# Reshaping a nanobody against a YHS domain protein

The binder covers a patch of helices and loops where aromatic and aliphatic side chains lie among polar and charged ones. This surface belongs to a YHS domain-containing protein from Alphaproteobacteria, and the binder is a 114-residue nanobody. Every structure and effect here is computed, and none rests on a binding measurement.

Target sequence: MKRFAFAALAAISFGLPAFAGPQFVDQTGYAVSGYDVVAYRSLDQVAVGQPQAAAVPGRTDITAEYNGAKFAFFSEENRAKFLENPAYFVPQYDGHCAYGVSKGGKVPGNPNLWRIVDDRLYLNITKNVVSFWEEDIPGNINLAEGNWPGIEPKDASGNPIPNFTSSAPNN

Starting nanobody: QVQLVESGGGLVQAGGSLRLSCAASGSLSGALTIGWYRQAPGKQRELVAAIIMNRIISYADSVKGRFTLSRDNAKNTVYLQMNSLKPEDTAVYYCNVEADGDYWGQGTQVTVSS

Numbering runs sequentially along each chain, without an antibody scheme. At the outset, the nanobody's framework and CDR2 cover target Y99, N128 and F132, while CDR1 and CDR3 reach target T126, P162 and N163. Swaps always refer to the binder. Each candidate is built from, and compared with, the best design so far, called the incumbent.

## I52F + M53D + A99S

What comes of two swaps in CDR2 and one in CDR3? They are predicted to boost binding, and all three carry forward. The larger F52 keeps isoleucine's contacts with target Y99 and V129 and adds G100. D53 stays against target V107 but loses methionine's contact with N159. S99 forms a backbone-to-backbone hydrogen bond with target N163 as binder G101 loses its own bond there. No swap can be credited individually.

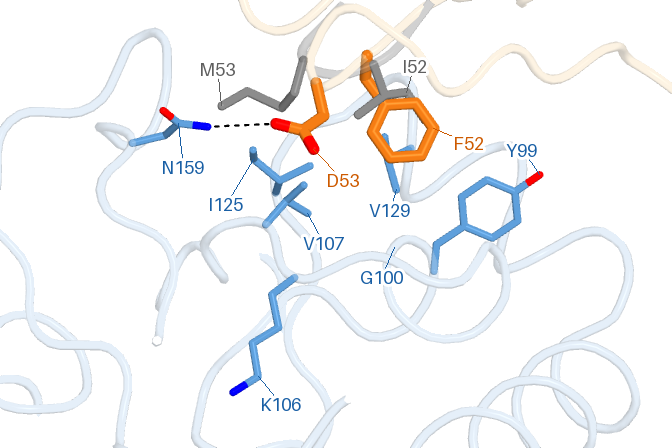
I52F and M53D near target Y99, G100, V107 and V129, with old side chains gray, new ones orange and target residues blue. Only one of the repeated predictions is pictured each time, with dashes for its possible hydrogen bonds; a bond that most other predictions lack is treated as absent in the text.

## G30R + T33A + R55V

How do these CDR1 and CDR2 swaps fare? Predicted affinity falls sharply, and the candidate has no reliable placement. Alanine removes the hydroxyl with which T33 hydrogen-bonds to target T126. G30 has no lasting contact and R55 only grazes target G104 and G105, but either swap could also contribute.

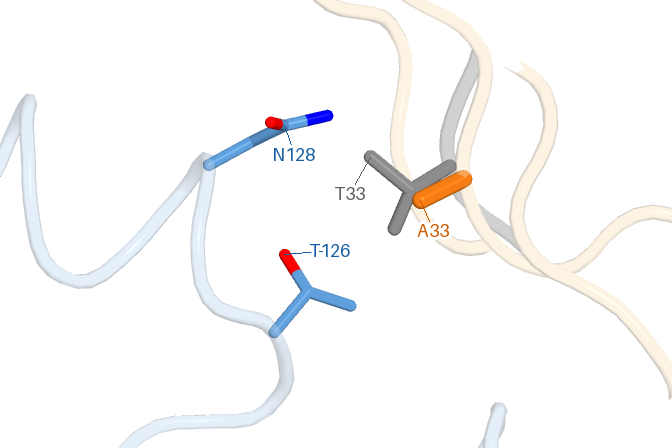
T33A beside target T126 and N128.

## S29V + I34V + R55V

What do three valines do? They are predicted to be very harmful, leaving the docking uncertain. In CDR1, neither S29 nor I34 steadily touches the target, and R55 hardly does, so the contacts offer no explanation.

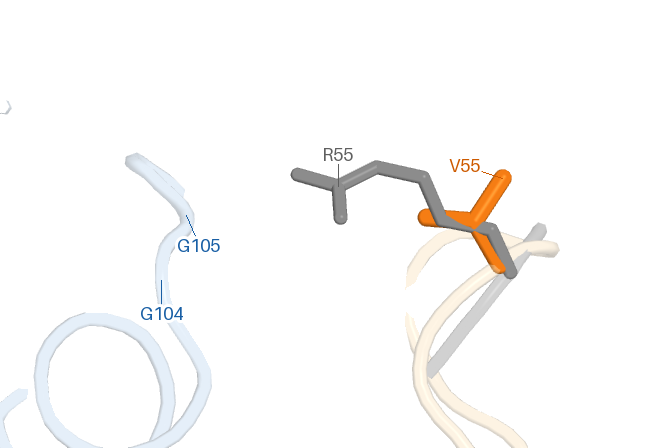
R55V beside target G104 and G105.

## T33A + D53I + E98N

What follows from one swap in each CDR? This set is predicted to diminish binding greatly, and no dependable complex emerges. Binder T33 and E98 both hydrogen-bond to target T126, and E98 also bonds to N128, so shortening both may undo that network. The effect of isoleucine at 53, beside target V107, cannot be separated out.

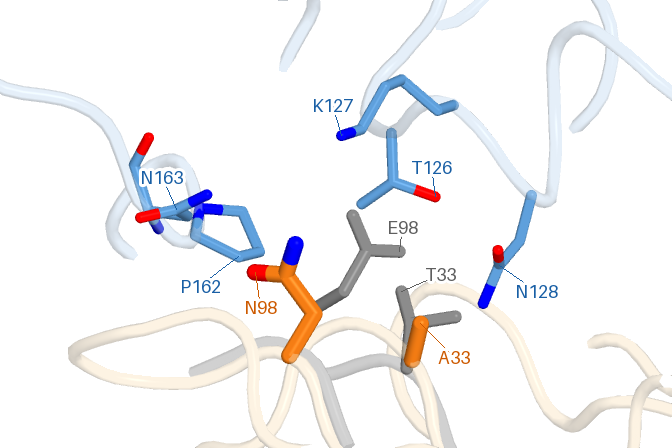
E98N and T33A laid onto the earlier design's pose, near target T126, N128 and N163.

## L32Y + F52W + S58G

How does the interface take two larger rings and a glycine? Predicted affinity falls steeply, with no trustworthy pose. Glycine cannot supply the side-chain hydroxyl of S58, which hydrogen-bonds to target Y99 and rests against F132. The rings may also crowd target P162 and V129, which binder L32 and F52 respectively touch.

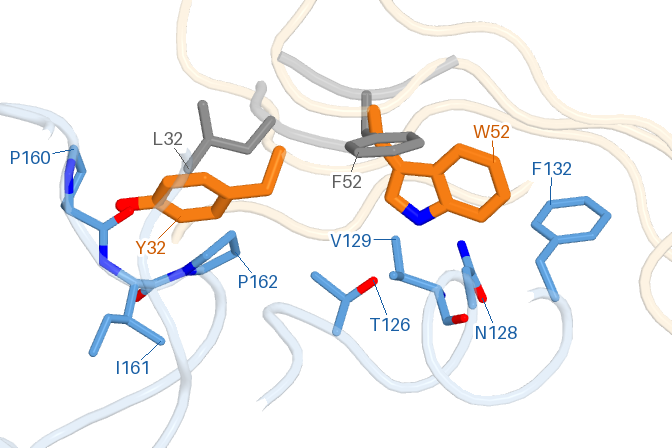
F52W and L32Y laid onto the earlier design's pose, near target V129, F132 and P162.

## R55V

What does this swap do alone? It is predicted to be very harmful, and the binder's position becomes uncertain. Arginine's faint contact with target G104 and G105 does not explain this. In this incumbent, however, the swap could suffice to account for both earlier losses that include it.

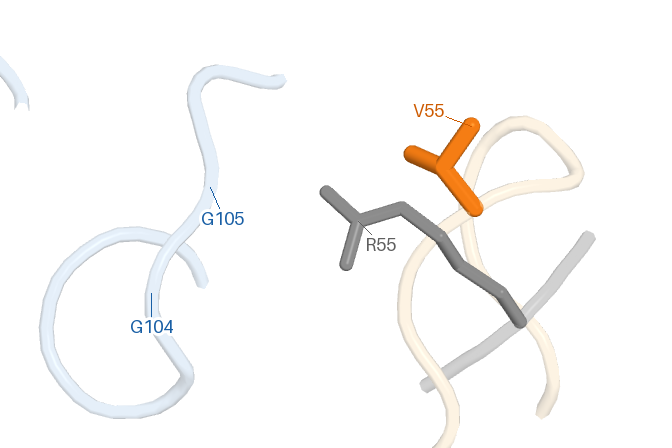
R55V near target G104 and G105.

## S99G

What if this CDR3 position has no side chain? Predicted affinity falls. G99 loses the backbone hydrogen bond to target N163, and binder E98 loses its bond to target T126. Glycine has the necessary backbone atoms, so its flexibility may be what loosens the loop.

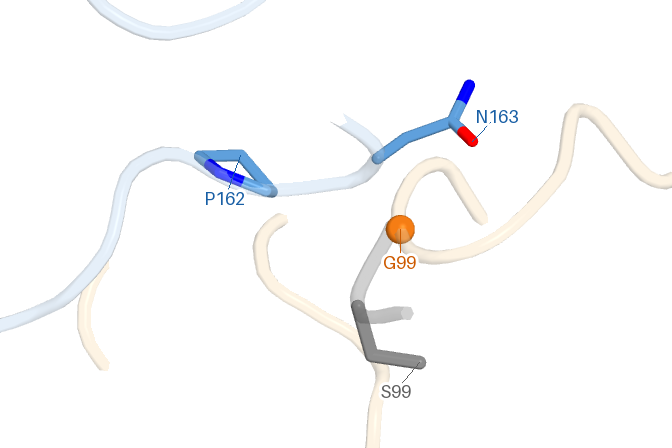
S99G beside target P162 and N163.

## L32V + T33Q + G101S

Where do these CDR1 and CDR3 swaps lead? They are predicted to diminish binding severely, and the complex is left undefined. Valine shortens the side chain touching target P162, while glutamine lengthens the one against target T126 and N128, possibly spoiling the fit. G101 only brushes target N163.

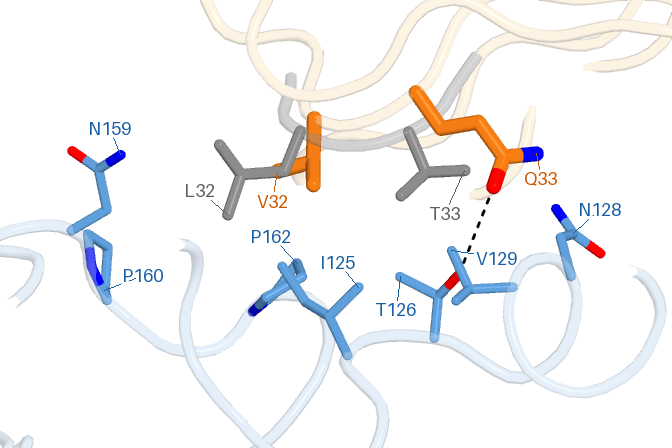
T33Q and L32V near target T126, N128 and P162.

## S29V + N54D + R55V

What happens with valines at 29 and 55 and an aspartate at 54? The combination is predicted to boost binding greatly, and all three swaps enter the incumbent. V55 nestles against target G105 and V107, a nonpolar surface suited to a compact hydrophobic side chain. Binder F52 moves from target Y99 and G100 to V107 and I125.

Neither V29 nor D54 makes steady contact. Because R55V fares poorly alone and with S29V + I34V, D54 may help CDR2 adopt a shape that suits valine, although N54D is never tested alone.

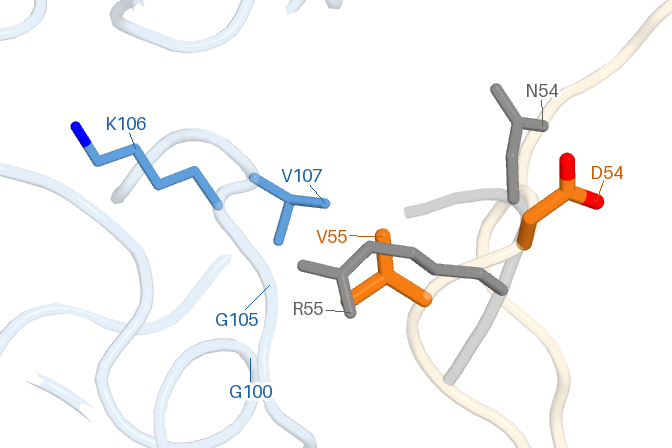
R55V and N54D near target G105 and V107, with the old binder laid onto the new pose.

## E98Q + D100N + G101Y

What is the effect of neutralizing two CDR3 acids and adding a tyrosine? Predicted affinity falls a long way. Q98 stays against target T126, but its hydrogen bond goes to N128, whereas glutamate's goes to N163. Positions 100 and 101 remain at the fringe. Lost negative charge near target K127 may matter, as may replacing a flexible glycine.

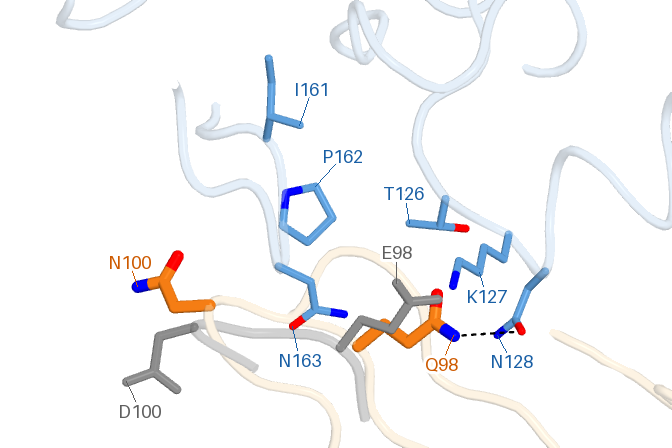
E98Q and D100N near target T126, K127, N128 and N163.

## T33A

How does alanine at 33 fare by itself? It is predicted to be helpful and carries forward. By now T33 touches target T126 and P162 without its earlier hydrogen bond, so the hydroxyl may be dispensable. A33 keeps the P162 contact, binder Y37 gains packing and a hydrogen bond with target N128, and F52 reaches target N159. The smaller side chain may let these neighbors settle. The earlier losses containing T33A involve other swaps and a different incumbent.

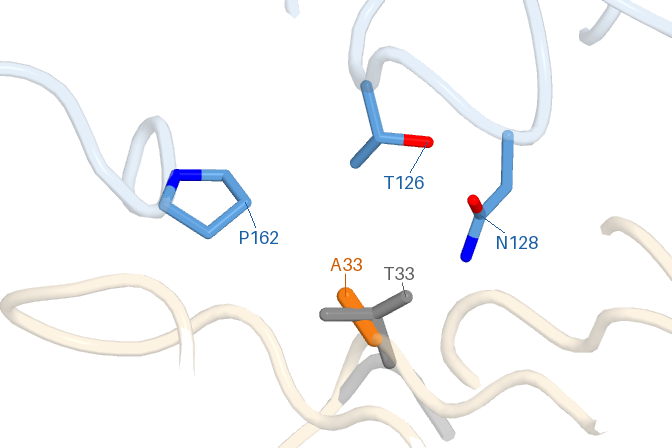
T33A among target T126, N128 and P162.

## L32D + F52W + D53N

What results from adding an acid, enlarging a ring and removing another acid? The trio is predicted to be highly harmful. D32 trades leucine's contacts with target N159 and P160 for P162. W52 touches target V129 but leaves V107, I125, N159 and P162, suggesting that it fits phenylalanine's site poorly. N53 loses the hydrogen bond to target N159, and binder N96 loses its bond to target N128.

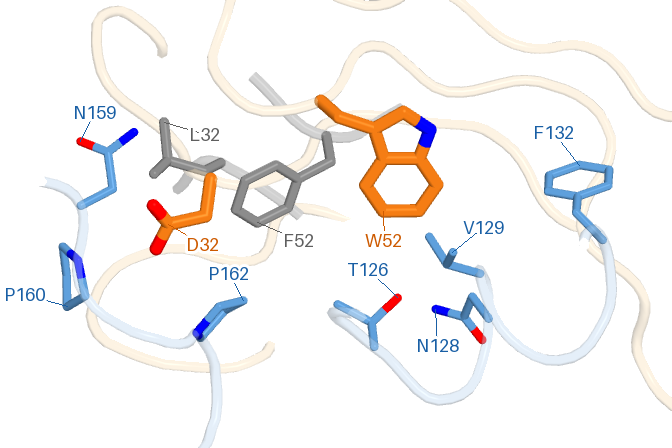
F52W and L32D near target V129, N159, P160 and P162.

## N96L + S99N + D102S

How does CDR3 respond to these swaps? Predicted affinity falls drastically. Leucine cannot make the hydrogen bonds from N96 to target K127 and N128, and N99 loses the backbone bond to target N163. Neutral S102 gives up a salt bridge with target K127, and the one from binder E98 disappears too. Stripping this lysine of its partners is a plausible cause.

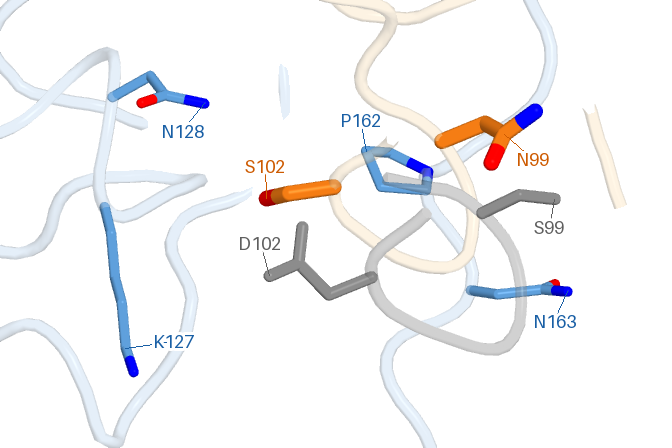
S99N and D102S near target K127 and N163.

## D53P + V55I + N96T

What about a proline and two branched side chains? They are predicted to diminish binding markedly, with no credible docking. Proline constrains CDR2 and replaces the residue hydrogen-bonded to target N159. Isoleucine adds bulk by target G105 and V107, and threonine may be too short to reach target K127 and N128.

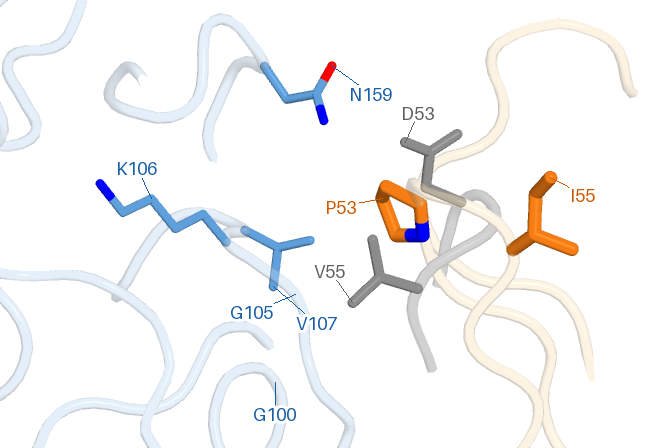
V55I and D53P near target G105, V107 and N159.

## A33K + F52P + S58F

How do lysine, proline and phenylalanine suit these positions? Together they are predicted to be severely harmful, and no pose can be trusted. Lysine puts a long, charged chain where alanine meets target P162. Proline removes the ring lying on target V107 and I125, and F58 lacks a hydroxyl for target Y99. Any of these could be responsible.

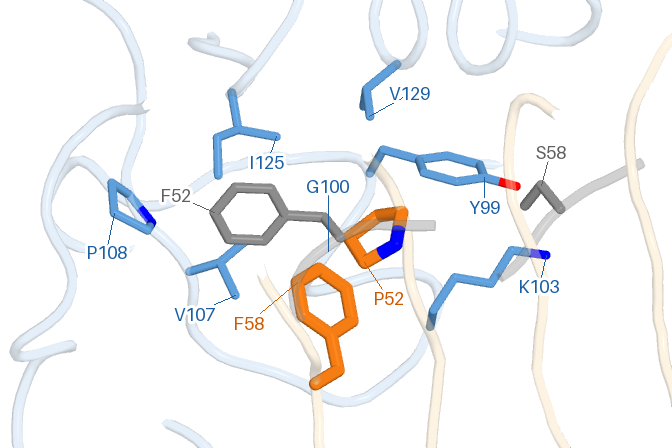
F52P and S58F near target Y99, V107 and I125.

## F52Q + E98Y + G101N

What if a ring leaves 52 and another arrives at 98? With G101N alongside, predicted affinity falls heavily. Polar Q52 keeps target I125 and P162 and adds V129, but loses V107 and N159. Y98 reaches target L113, yet forfeits the K127 salt bridge and N163 hydrogen bond, while N101 has no lasting contact. New hydrogen bonds from binder D53 and D54 to target S157 and N159 apparently cannot compensate.

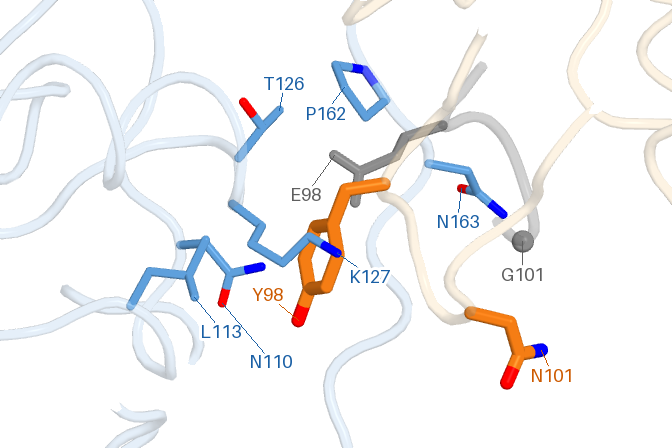
E98Y and G101N near target L113, K127 and N163.

## F52H + V55F + G101M

What do histidine, phenylalanine and methionine bring? They are predicted to diminish binding substantially. The smaller, more polar H52 only skims target I125 and T126. F55 keeps target G105 and V107 and adds K103, so its bulk may displace CDR2. M101 stays peripheral, and binder N96 loses its hydrogen bond to target K127.

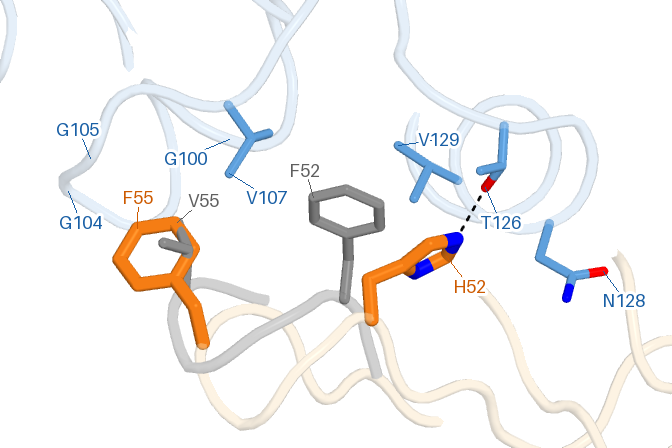
F52H and V55F near target G105, V107 and T126.

## I57Y

What does tyrosine do at this CDR2 position? It is predicted to be harmless but no improvement, so the incumbent stays. Both side chains merely graze target K103, which probably explains the indifference.

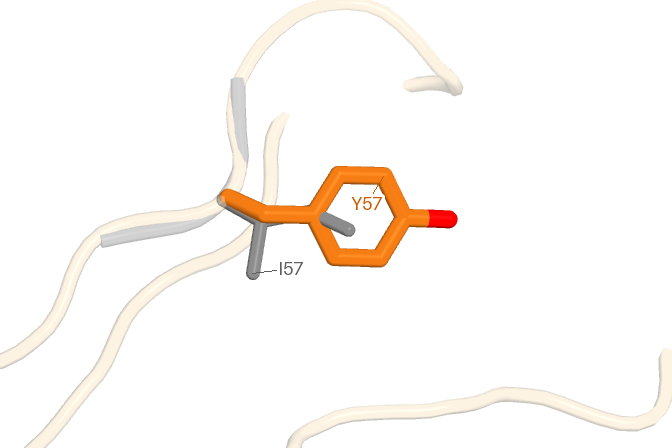
I57Y, with no target residue close enough to be drawn.

## What this target wants

The best design carries S29V + T33A + I52F + M53D + N54D + R55V + A99S. It has a confidently modeled interface and is predicted to bind far better than the start.

Final nanobody: QVQLVESGGGLVQAGGSLRLSCAASGSLVGALAIGWYRQAPGKQRELVAAIFDDVIISYADSVKGRFTLSRDNAKNTVYLQMNSLKPEDTAVYYCNVESDGDYWGQGTQVTVSS

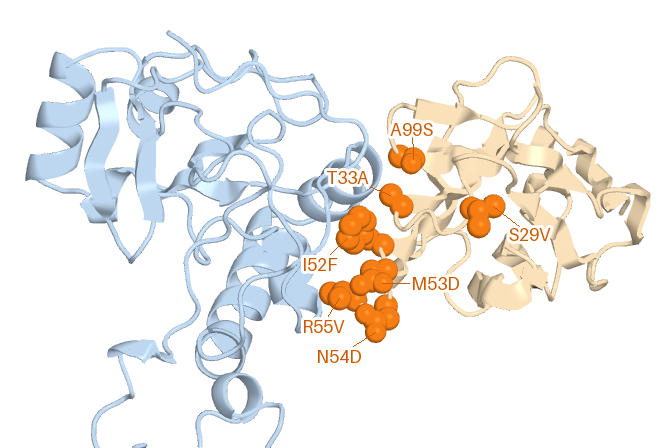
The final complex, with the target pale blue, the binder pale orange and side chains that differ from the start as orange spheres.

The predictions favor closely fitted hydrophobic side chains over the target's loops: binder F52 on target V107, I125 and P162, V55 on target G105 and V107, and L32 on target P160. Valine at 55 is favored only in company with V29 and D54, and alanine at 33 in that same setting.

Around these, the favored design offers polar partners. Binder E98 and D102 pair with target K127, N96 and Y37 hydrogen-bond to target N128, and D53 bonds to target N159. Binder S58 bonds to target Y99 and joins L47 and A50 on target F132, while S99 meets target N163 through its backbone.

The predictions discourage glycine at 99. Less certainly, because the swaps come in groups, they argue against replacing F52 or S58, enlarging 33 or 55, and removing the CDR3 partners of target K127.